# Antibody substitutions against periplasmic mercury ion-binding protein

The starting design was an antibody Fv whose heavy-chain and light-chain loops gathered around a loop tyrosine of the target, periplasmic mercury ion-binding protein. All structures and binding effects described here were computed, not measured.

Target sequence: MNTRLFGFAVLLSSFLFTPVAYSATQTVTLGVPDMYCEVCPITVKKSLVKVPGVSKVNVSLESKEAVVTFDDAKTNVSLLMDATKNAGYPSTVKPPRGK

Starting design, numbered sequentially along each chain: VH: QVQLQESGPGLVKPSETLSLTCTVSGYSITSDSAWNWIRQPFGKGLEWMGYIDFSGSTKFNPSLKNRVTISRDTSKNQFSLKLSSVTAADTAVYYCARTNSYGALDYWGQGTTVTVSS VL: DIQMTQSPSSLSASVGDRVTITCRASQDILNRLNWYQQKPGKAPKLLIYYADSLQSGVPSRFSGSGSGTDYTFTISSLQPEDIATYFCQQNLGGTFTFGGGTKLEIK

Folding the sequences together gives this model.
Amino acid sequence: MNTRLFGFAVLLSSFLFTPVAYSATQTVTLGVPDMYCEVCPITVKKSLVKVPGVSKVNVSLESKEAVVTFDDAKTNVSLLMDATKNAGYPSTVKPPRGK
Amino acid sequence: QVQLQESGPGLVKPSETLSLTCTVSGYSITSDSAWNWIRQPFGKGLEWMGYIDFSGSTKFNPSLKNRVTISRDTSKNQFSLKLSSVTAADTAVYYCARTNSYGALDYWGQGTTVTVSS
Amino acid sequence: DIQMTQSPSSLSASVGDRVTITCRASQDILNRLNWYQQKPGKAPKLLIYYADSLQSGVPSRFSGSGSGTDYTFTISSLQPEDIATYFCQQNLGGTFTFGGGTKLEIK
Repeated sequence: MNTRLFGFAVLLSSFLFTPVAYSATQTVTLGVPDMYCEVCPITVKKSLVKVPGVSKVNVSLESKEAVVTFDDAKTNVSLLMDATKNAGYPSTVKPPRGK
Repeated sequence: QVQLQESGPGLVKPSETLSLTCTVSGYSITSDSAWNWIRQPFGKGLEWMGYIDFSGSTKFNPSLKNRVTISRDTSKNQFSLKLSSVTAADTAVYYCARTNSYGALDYWGQGTTVTVSS
Repeated sequence: DIQMTQSPSSLSASVGDRVTITCRASQDILNRLNWYQQKPGKAPKLLIYYADSLQSGVPSRFSGSGSGTDYTFTISSLQPEDIATYFCQQNLGGTFTFGGGTKLEIK
């Protein structure tokens, strides 16, 4: 008595489409017109480096600018501007310098 | 040696504009620093009014910003204050002063008394 | 705006006493705190800047200390010529605020 067994093996491939988690390093130039003194850039820099996700800050008194490199998954330009404002140096977003 | 000297009328009528000039000698107002106006009503504390800095950028006390203008004449090494719509509450000694590299007011004029009276 | 609360508003002390004046800021001012002396009828004179730096020509009996929101000005041994009103001032950013002042008298 022959019994034929039909096995149906369904391989469930686990393709989890994890959303592409992208963390992009961004650079923004902030205008900081209220820097009037040689130590003013130090205060601005300290306020920005405390923001989680900031990796580099360059501040120029001559141009009245702060160039901030940051991780856009951890912070954003609005939070950077809040940091300078709370340190007494309100800032605005400036276009990147071109050649 | 840096010297600052205030000049202008000692008497101003209510509703008119108070106008003062600070003449700076021994230092260029365009080199660095902020160039400030501070006032002191008789028997009261100091009130910062605003500055014009080495680049020509201005900042004003928010409580006064609608009435205060600060300008400069770089060819004369002078900066000036205008305070509009004055009342008796604007009677004070007015000082001009410079910031040092740490932003502190290290050089002051001797002050000039302005009385607002009809 | 950053408020500066200075205390006491007046005090009286004897020659040789240690005198302490305090200022409290409504937020962290990152050591951007200056102290001025104003003698009657004269312009203010800078004594201390950046919390603890002594201005050139200022006697060493004057000192400043503190950080964050709380700052202290000290005269280690009061002299007769120290009769004055003392002011603190924050200079964080582009808006400056003075404390209310402390009138110092000699007993």

That tyrosine, target Tyr36, lay against heavy-chain Ala34, Tyr51, Phe54 and Thr99 and light-chain Phe96. Heavy-chain Asp53 and Lys59 formed salt bridges with target Lys64 and Asp34, respectively, while light-chain Arg32 hydrogen-bonded to target Tyr36, Thr43 and Tyr89. Each trial was built on and compared with the best design so far, called the reference.

## Trial 1: heavy-chain p.Asp32Arg

Heavy-chain p.Asp32Arg greatly improved the modelled interface and was carried forward. The aspartate had made no lasting contact, whereas arginine lay against target Glu38 and Leu61 and formed salt bridges with target Glu38 and Glu62. A long, positive side chain probably suited this acidic patch better than a short, negative one.

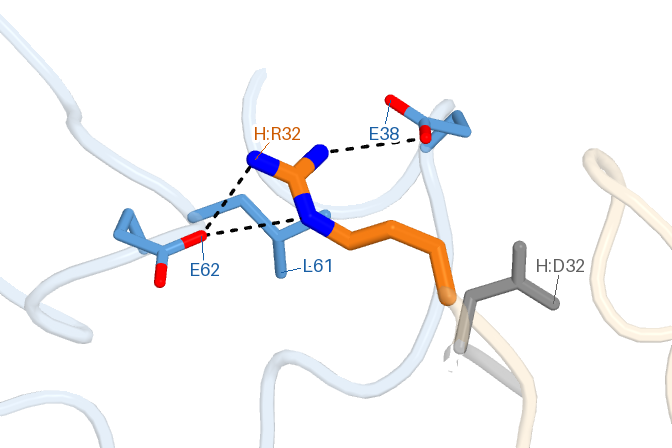
Heavy-chain p.Asp32Arg, with the old side chain gray, the new one orange, and target Glu38, Leu61 and Glu62 blue. Throughout, dashed lines are the polar contacts of just the one model drawn; some don't hold up in repeat predictions, and the text doesn't count them.

## Trial 2: heavy-chain p.Ser33Tyr/p.Tyr102His

Heavy-chain p.Ser33Tyr/p.Tyr102His was predicted to impair binding and was dropped. The new tyrosine made a backbone hydrogen bond with target Tyr36, and histidine preserved the contact with target Val39. However, light-chain Arg32 and Asn91 lost hydrogen bonds to target Tyr36, which may have outweighed the gain.

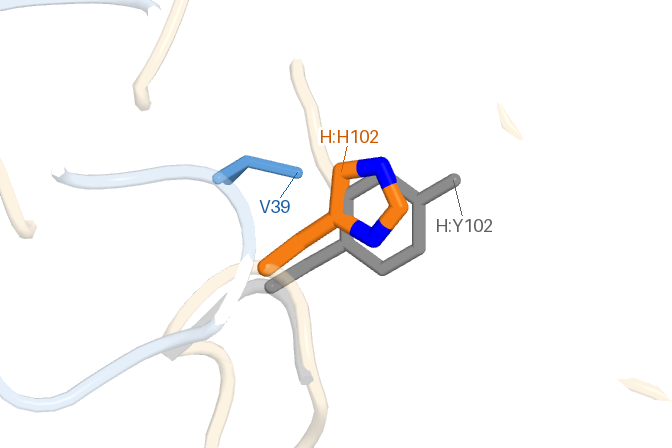
Heavy-chain p.Tyr102His beside target Val39.

## Trial 3: heavy-chain p.Phe54Val

With heavy-chain p.Phe54Val, the modelled interface deteriorated, so the reference stood. Phenylalanine had rested against target Tyr36 and Leu61, which valine was apparently too short to reach. Heavy-chain Arg32 and Thr99 also lost packing contacts, suggesting that the ring supported its surroundings.

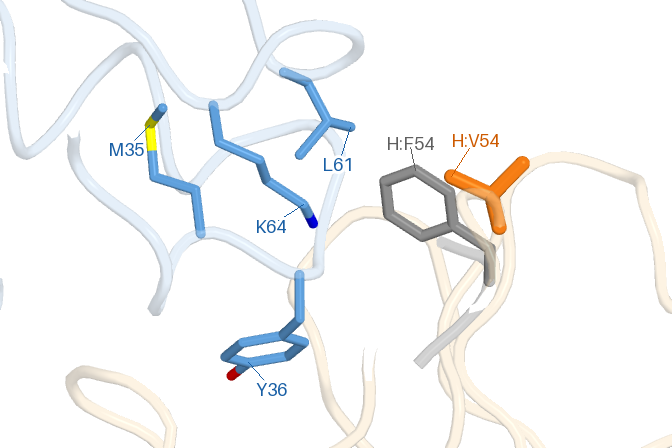
Heavy-chain p.Phe54Val with target Met35, Tyr36, Leu61 and Lys64.

## Trial 4: heavy-chain p.Arg32Asp / light-chain p.Arg32Tyr

Heavy-chain p.Arg32Asp / light-chain p.Arg32Tyr was far inferior by the score and was discarded. The variant could not be placed reliably on the target, leaving its contacts unknown. Returning a negative charge near target Glu38 and Glu62 was a plausible cost, but the light-chain arginine's hydrogen-bonding group had gone too.

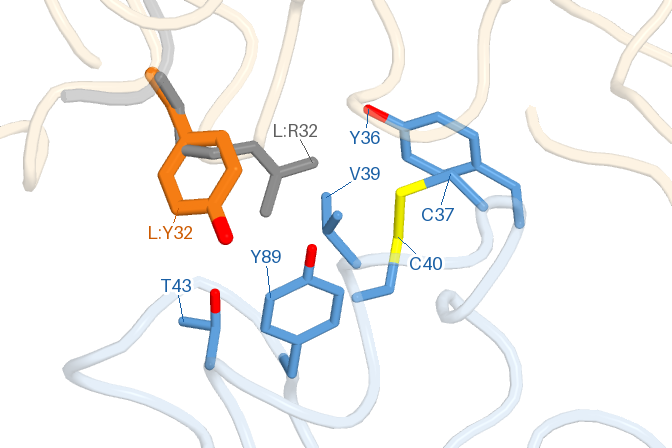
Light-chain p.Arg32Tyr, overlaid on the earlier design's pose, near target Tyr36, Val39, Thr43 and Tyr89.

## Trial 5: heavy-chain p.Ser33Gly / light-chain p.Arg32Tyr

Heavy-chain p.Ser33Gly / light-chain p.Arg32Tyr was predicted to improve binding and became the reference. Glycine, like serine, only grazed target Tyr36. The new tyrosine kept arginine's hydrogen bond to target Thr43 and traded the others for packing against target Val39 and Thr43. Heavy-chain Ser101 also gained a hydrogen bond to target Glu38. A ring may suit this helical surface, although neither substitution was tested alone.

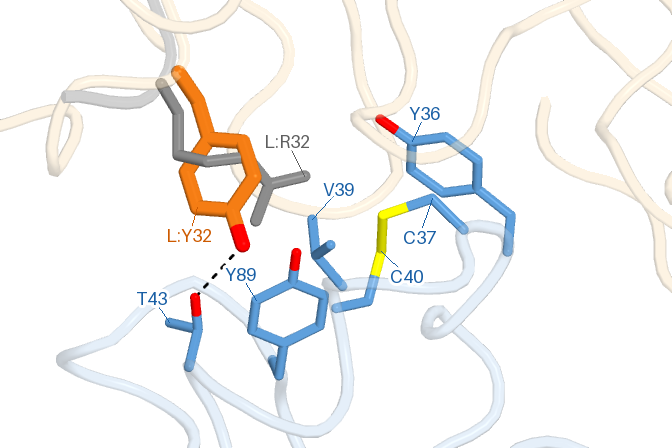
Light-chain p.Arg32Tyr with target Tyr36, Val39, Thr43 and Tyr89.

## Trial 6: light-chain p.Leu30Asn/p.Gly94Lys

Light-chain p.Leu30Asn/p.Gly94Lys was expected to hurt badly and was not kept. Leucine had covered target Ala87, and glycine had skimmed target Asp34 and Tyr36. No dependable pose emerged, so lost hydrophobic contact and added bulk both remained possible causes.

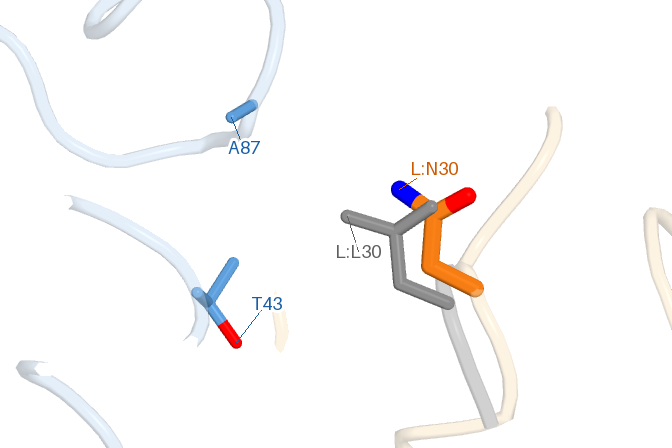
Light-chain p.Leu30Asn, overlaid on the earlier design's pose, near target Thr43 and Ala87.

## Trial 7: heavy-chain p.Tyr51Met/p.Lys59Asn

Heavy-chain p.Tyr51Met/p.Lys59Asn left predicted binding about the same, and the reference stayed. Methionine took over the packing against target Tyr36, while asparagine replaced the salt bridge to target Asp34 with a hydrogen bond. Together they seemed adequate stand-ins, although heavy-chain Ser101 lost its recently gained bond to target Glu38.

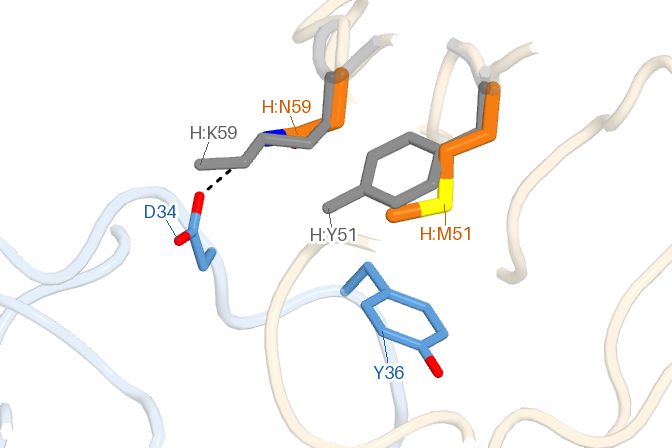
Heavy-chain p.Tyr51Met/p.Lys59Asn with target Asp34 and Tyr36.

## Trial 8: heavy-chain p.Tyr51Trp / light-chain p.Gly93Val

Under heavy-chain p.Tyr51Trp / light-chain p.Gly93Val, the modelled interface deteriorated sharply, and the pair was dropped. Tryptophan still met target Tyr36, and valine pressed against target Gly88, which glycine had only brushed. Heavy-chain Ser101 lost the same bond as in trial 7, so the contacts explained little. Either larger side chain might have crowded the site.

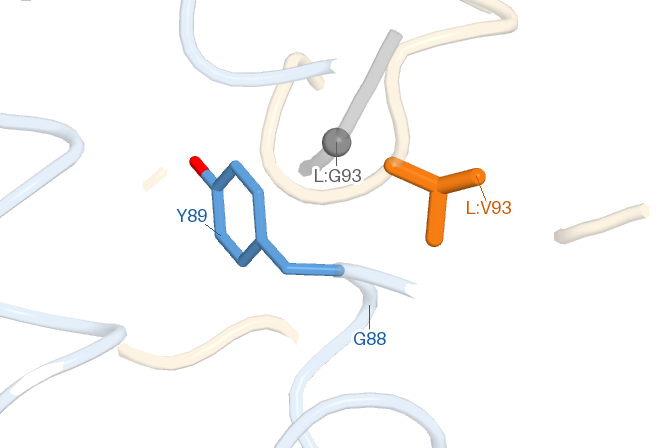
Light-chain p.Gly93Val beside target Gly88 and Tyr89.

## Trial 9: light-chain p.Phe96Trp

Light-chain p.Phe96Trp was inferior by the score and was set aside. Both rings packed against target Tyr36, but that residue lost its backbone hydrogen bond with light-chain Asn91 and gained one with heavy-chain Gly33. The larger ring may have nudged it into a less favorable position.

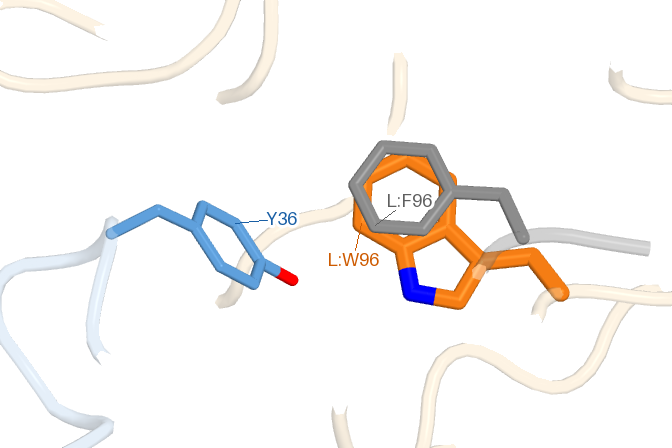
Light-chain p.Phe96Trp beside target Tyr36.

## Trial 10: light-chain p.Gly94Lys

Alone, light-chain p.Gly94Lys was predicted to impair binding severely and was discarded. Glycine had sat near target Asp34 and Tyr36, yet lysine formed no salt bridge and merely brushed target Gly88 and Pro90. Heavy-chain Ser101 also lost a hydrogen bond to target Glu38. The light-chain loop probably needed glycine's smallness or backbone freedom, which could also account for trial 6.

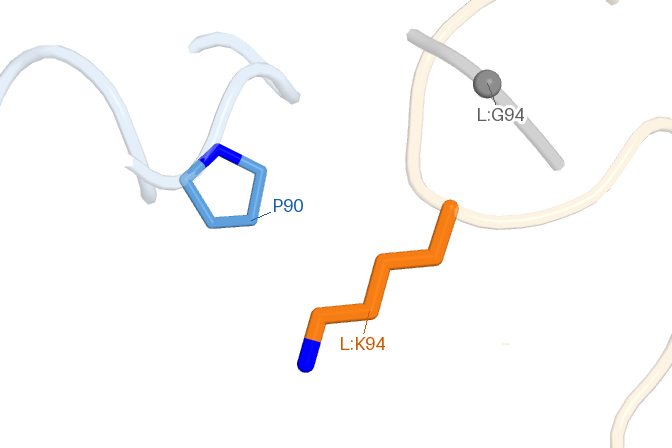
Light-chain p.Gly94Lys near target Pro90, with the old binder overlaid on the new pose.

## Trial 11: light-chain p.Gly93Gln/p.Gly94Leu

Light-chain p.Gly93Gln/p.Gly94Leu was expected to hurt greatly, leaving the reference unchanged. Both glycines had lightly touched target Asp34 and Tyr36, while the variant's placement was too uncertain to assign contacts. Alongside trials 8 and 10, this suggested that the turn had little room for side chains.

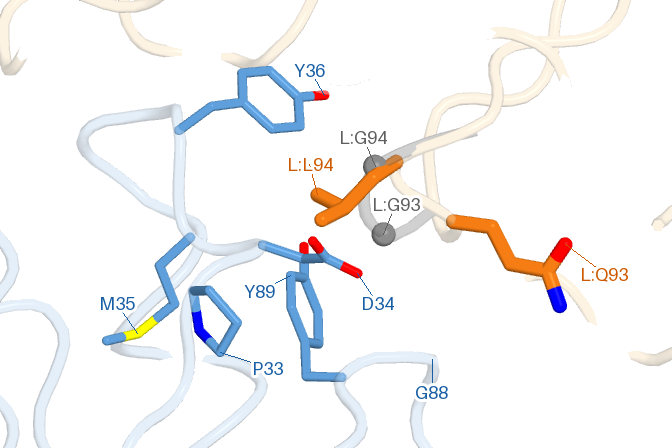
Light-chain p.Gly93Gln/p.Gly94Leu, overlaid on the earlier design's pose, near target Asp34, Tyr36, Gly88 and Tyr89.

## Trial 12: light-chain p.Gln27Arg/p.Asp52Ser

Light-chain p.Gln27Arg/p.Asp52Ser was superior by the score and became the reference. Neither original residue had engaged the target consistently, nor did serine, but arginine hydrogen-bonded to the backbone of target Asn86. Heavy-chain Thr99 stopped packing against target Tyr36. The benefit could have come from arginine's reach, the removal of a negative charge, or both.

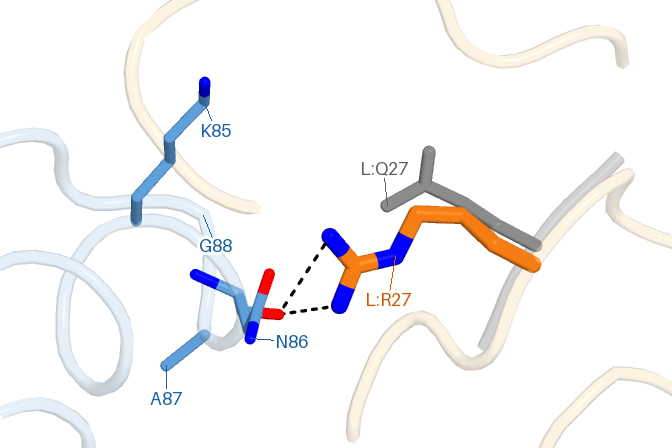
Light-chain p.Gln27Arg with target Lys85, Asn86, Ala87 and Gly88.

## Trial 13: heavy-chain p.Ser101Asn / light-chain p.Tyr50Phe

Heavy-chain p.Ser101Asn / light-chain p.Tyr50Phe was about level by the score and was not adopted. Asparagine lost serine's side-chain hydrogen bond to target Glu38 but retained the packing and the backbone bonds to target Glu38 and Val39, which probably mattered more. Neither ring at light-chain position 50 made persistent target contact.

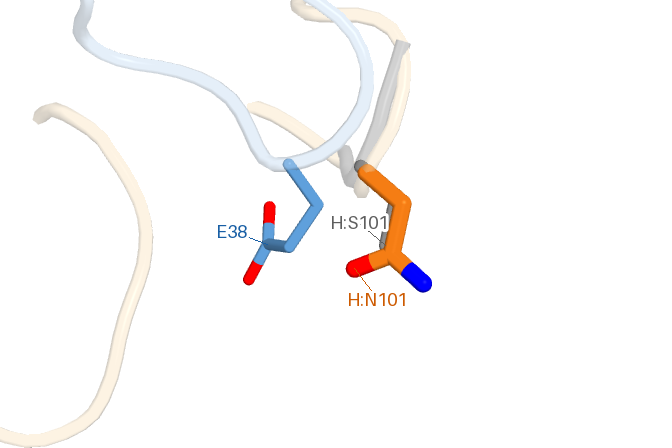
Heavy-chain p.Ser101Asn beside target Glu38.

## Trial 14: heavy-chain p.Asp53Ser / light-chain p.Leu92Asn

Heavy-chain p.Asp53Ser / light-chain p.Leu92Asn was predicted to impair binding greatly and was dropped. It removed both the charge paired with target Lys64 and the hydrophobic side chain covering target Ala87 and Gly88. Either loss could have mattered, and no trustworthy pose showed what replaced them.

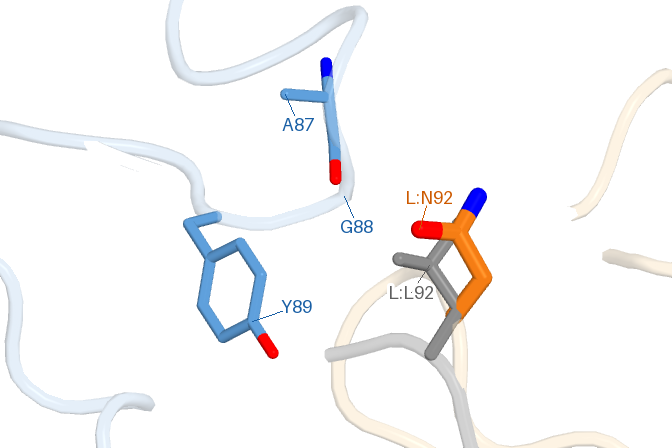
Light-chain p.Leu92Asn, overlaid on the earlier design's pose, near target Ala87, Gly88 and Tyr89.

## Trial 15: heavy-chain p.Tyr51Met / light-chain p.Tyr32Leu

With heavy-chain p.Tyr51Met / light-chain p.Tyr32Leu, the modelled interface deteriorated severely, and the reference held. Methionine again packed against target Tyr36. Leucine scarcely reached target Thr43 and lacked tyrosine's hydrogen bonds to it and to the target Val39 backbone. Light-chain Leu30 and Leu92 also lost packing contacts. Since methionine was tolerated in trial 7, the light-chain substitution was the likelier cause, though it was not isolated.

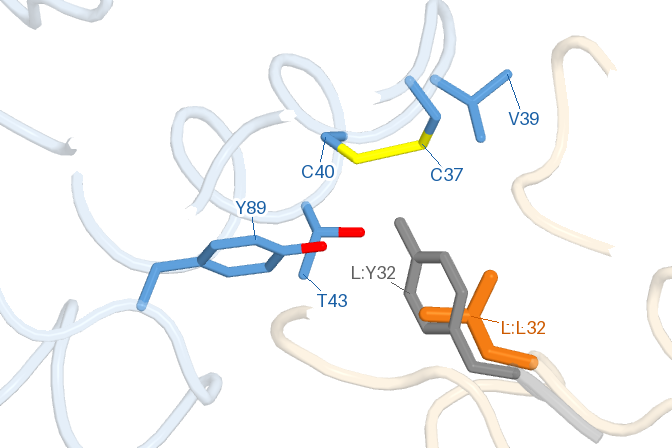
Light-chain p.Tyr32Leu with target Val39, Cys40, Thr43 and Tyr89.

## The resulting design and what the predictions favor

The best design came from trial 12 and was far superior to the start by the score, with a confidently modelled interface. It carried heavy-chain p.Asp32Arg/p.Ser33Gly and light-chain p.Gln27Arg/p.Arg32Tyr/p.Asp52Ser.

Final design: VH: QVQLQESGPGLVKPSETLSLTCTVSGYSITSRGAWNWIRQPFGKGLEWMGYIDFSGSTKFNPSLKNRVTISRDTSKNQFSLKLSSVTAADTAVYYCARTNSYGALDYWGQGTTVTVSS VL: DIQMTQSPSSLSASVGDRVTITCRASRDILNYLNWYQQKPGKAPKLLIYYASSLQSGVPSRFSGSGSGTDYTFTISSLQPEDIATYFCQQNLGGTFTFGGGTKLEIK

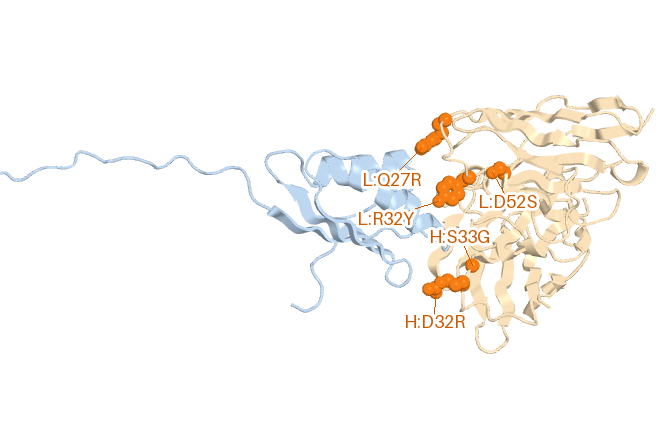
The whole final complex, with the target pale blue, the binder pale orange, and side chains differing from the start as orange spheres.

The predictions favored enclosing target Tyr36 in hydrophobic side chains, with phenylalanine rather than tryptophan at light-chain 96 and tyrosine, or possibly methionine, at heavy-chain 51. Beside target Leu61, heavy-chain 54 did better with phenylalanine than valine. The clearest gain was arginine at heavy-chain 32, facing the acidic patch, although the final model retained its packing without the earlier salt bridges.

Evidence from paired substitutions was less direct. It favored light-chain Tyr32 against target Val39 and Thr43, light-chain Arg27 near target Asn86, and keeping hydrophobic light-chain Leu92 and acidic heavy-chain Asp53. Heavy-chain 59 and 101 appeared to tolerate asparagine. The predictions argued against a negative charge at heavy-chain 32, against shrinking the aromatics at heavy-chain 54 or light-chain 32, and against adding bulk at light-chain Gly93 or, most clearly, Gly94.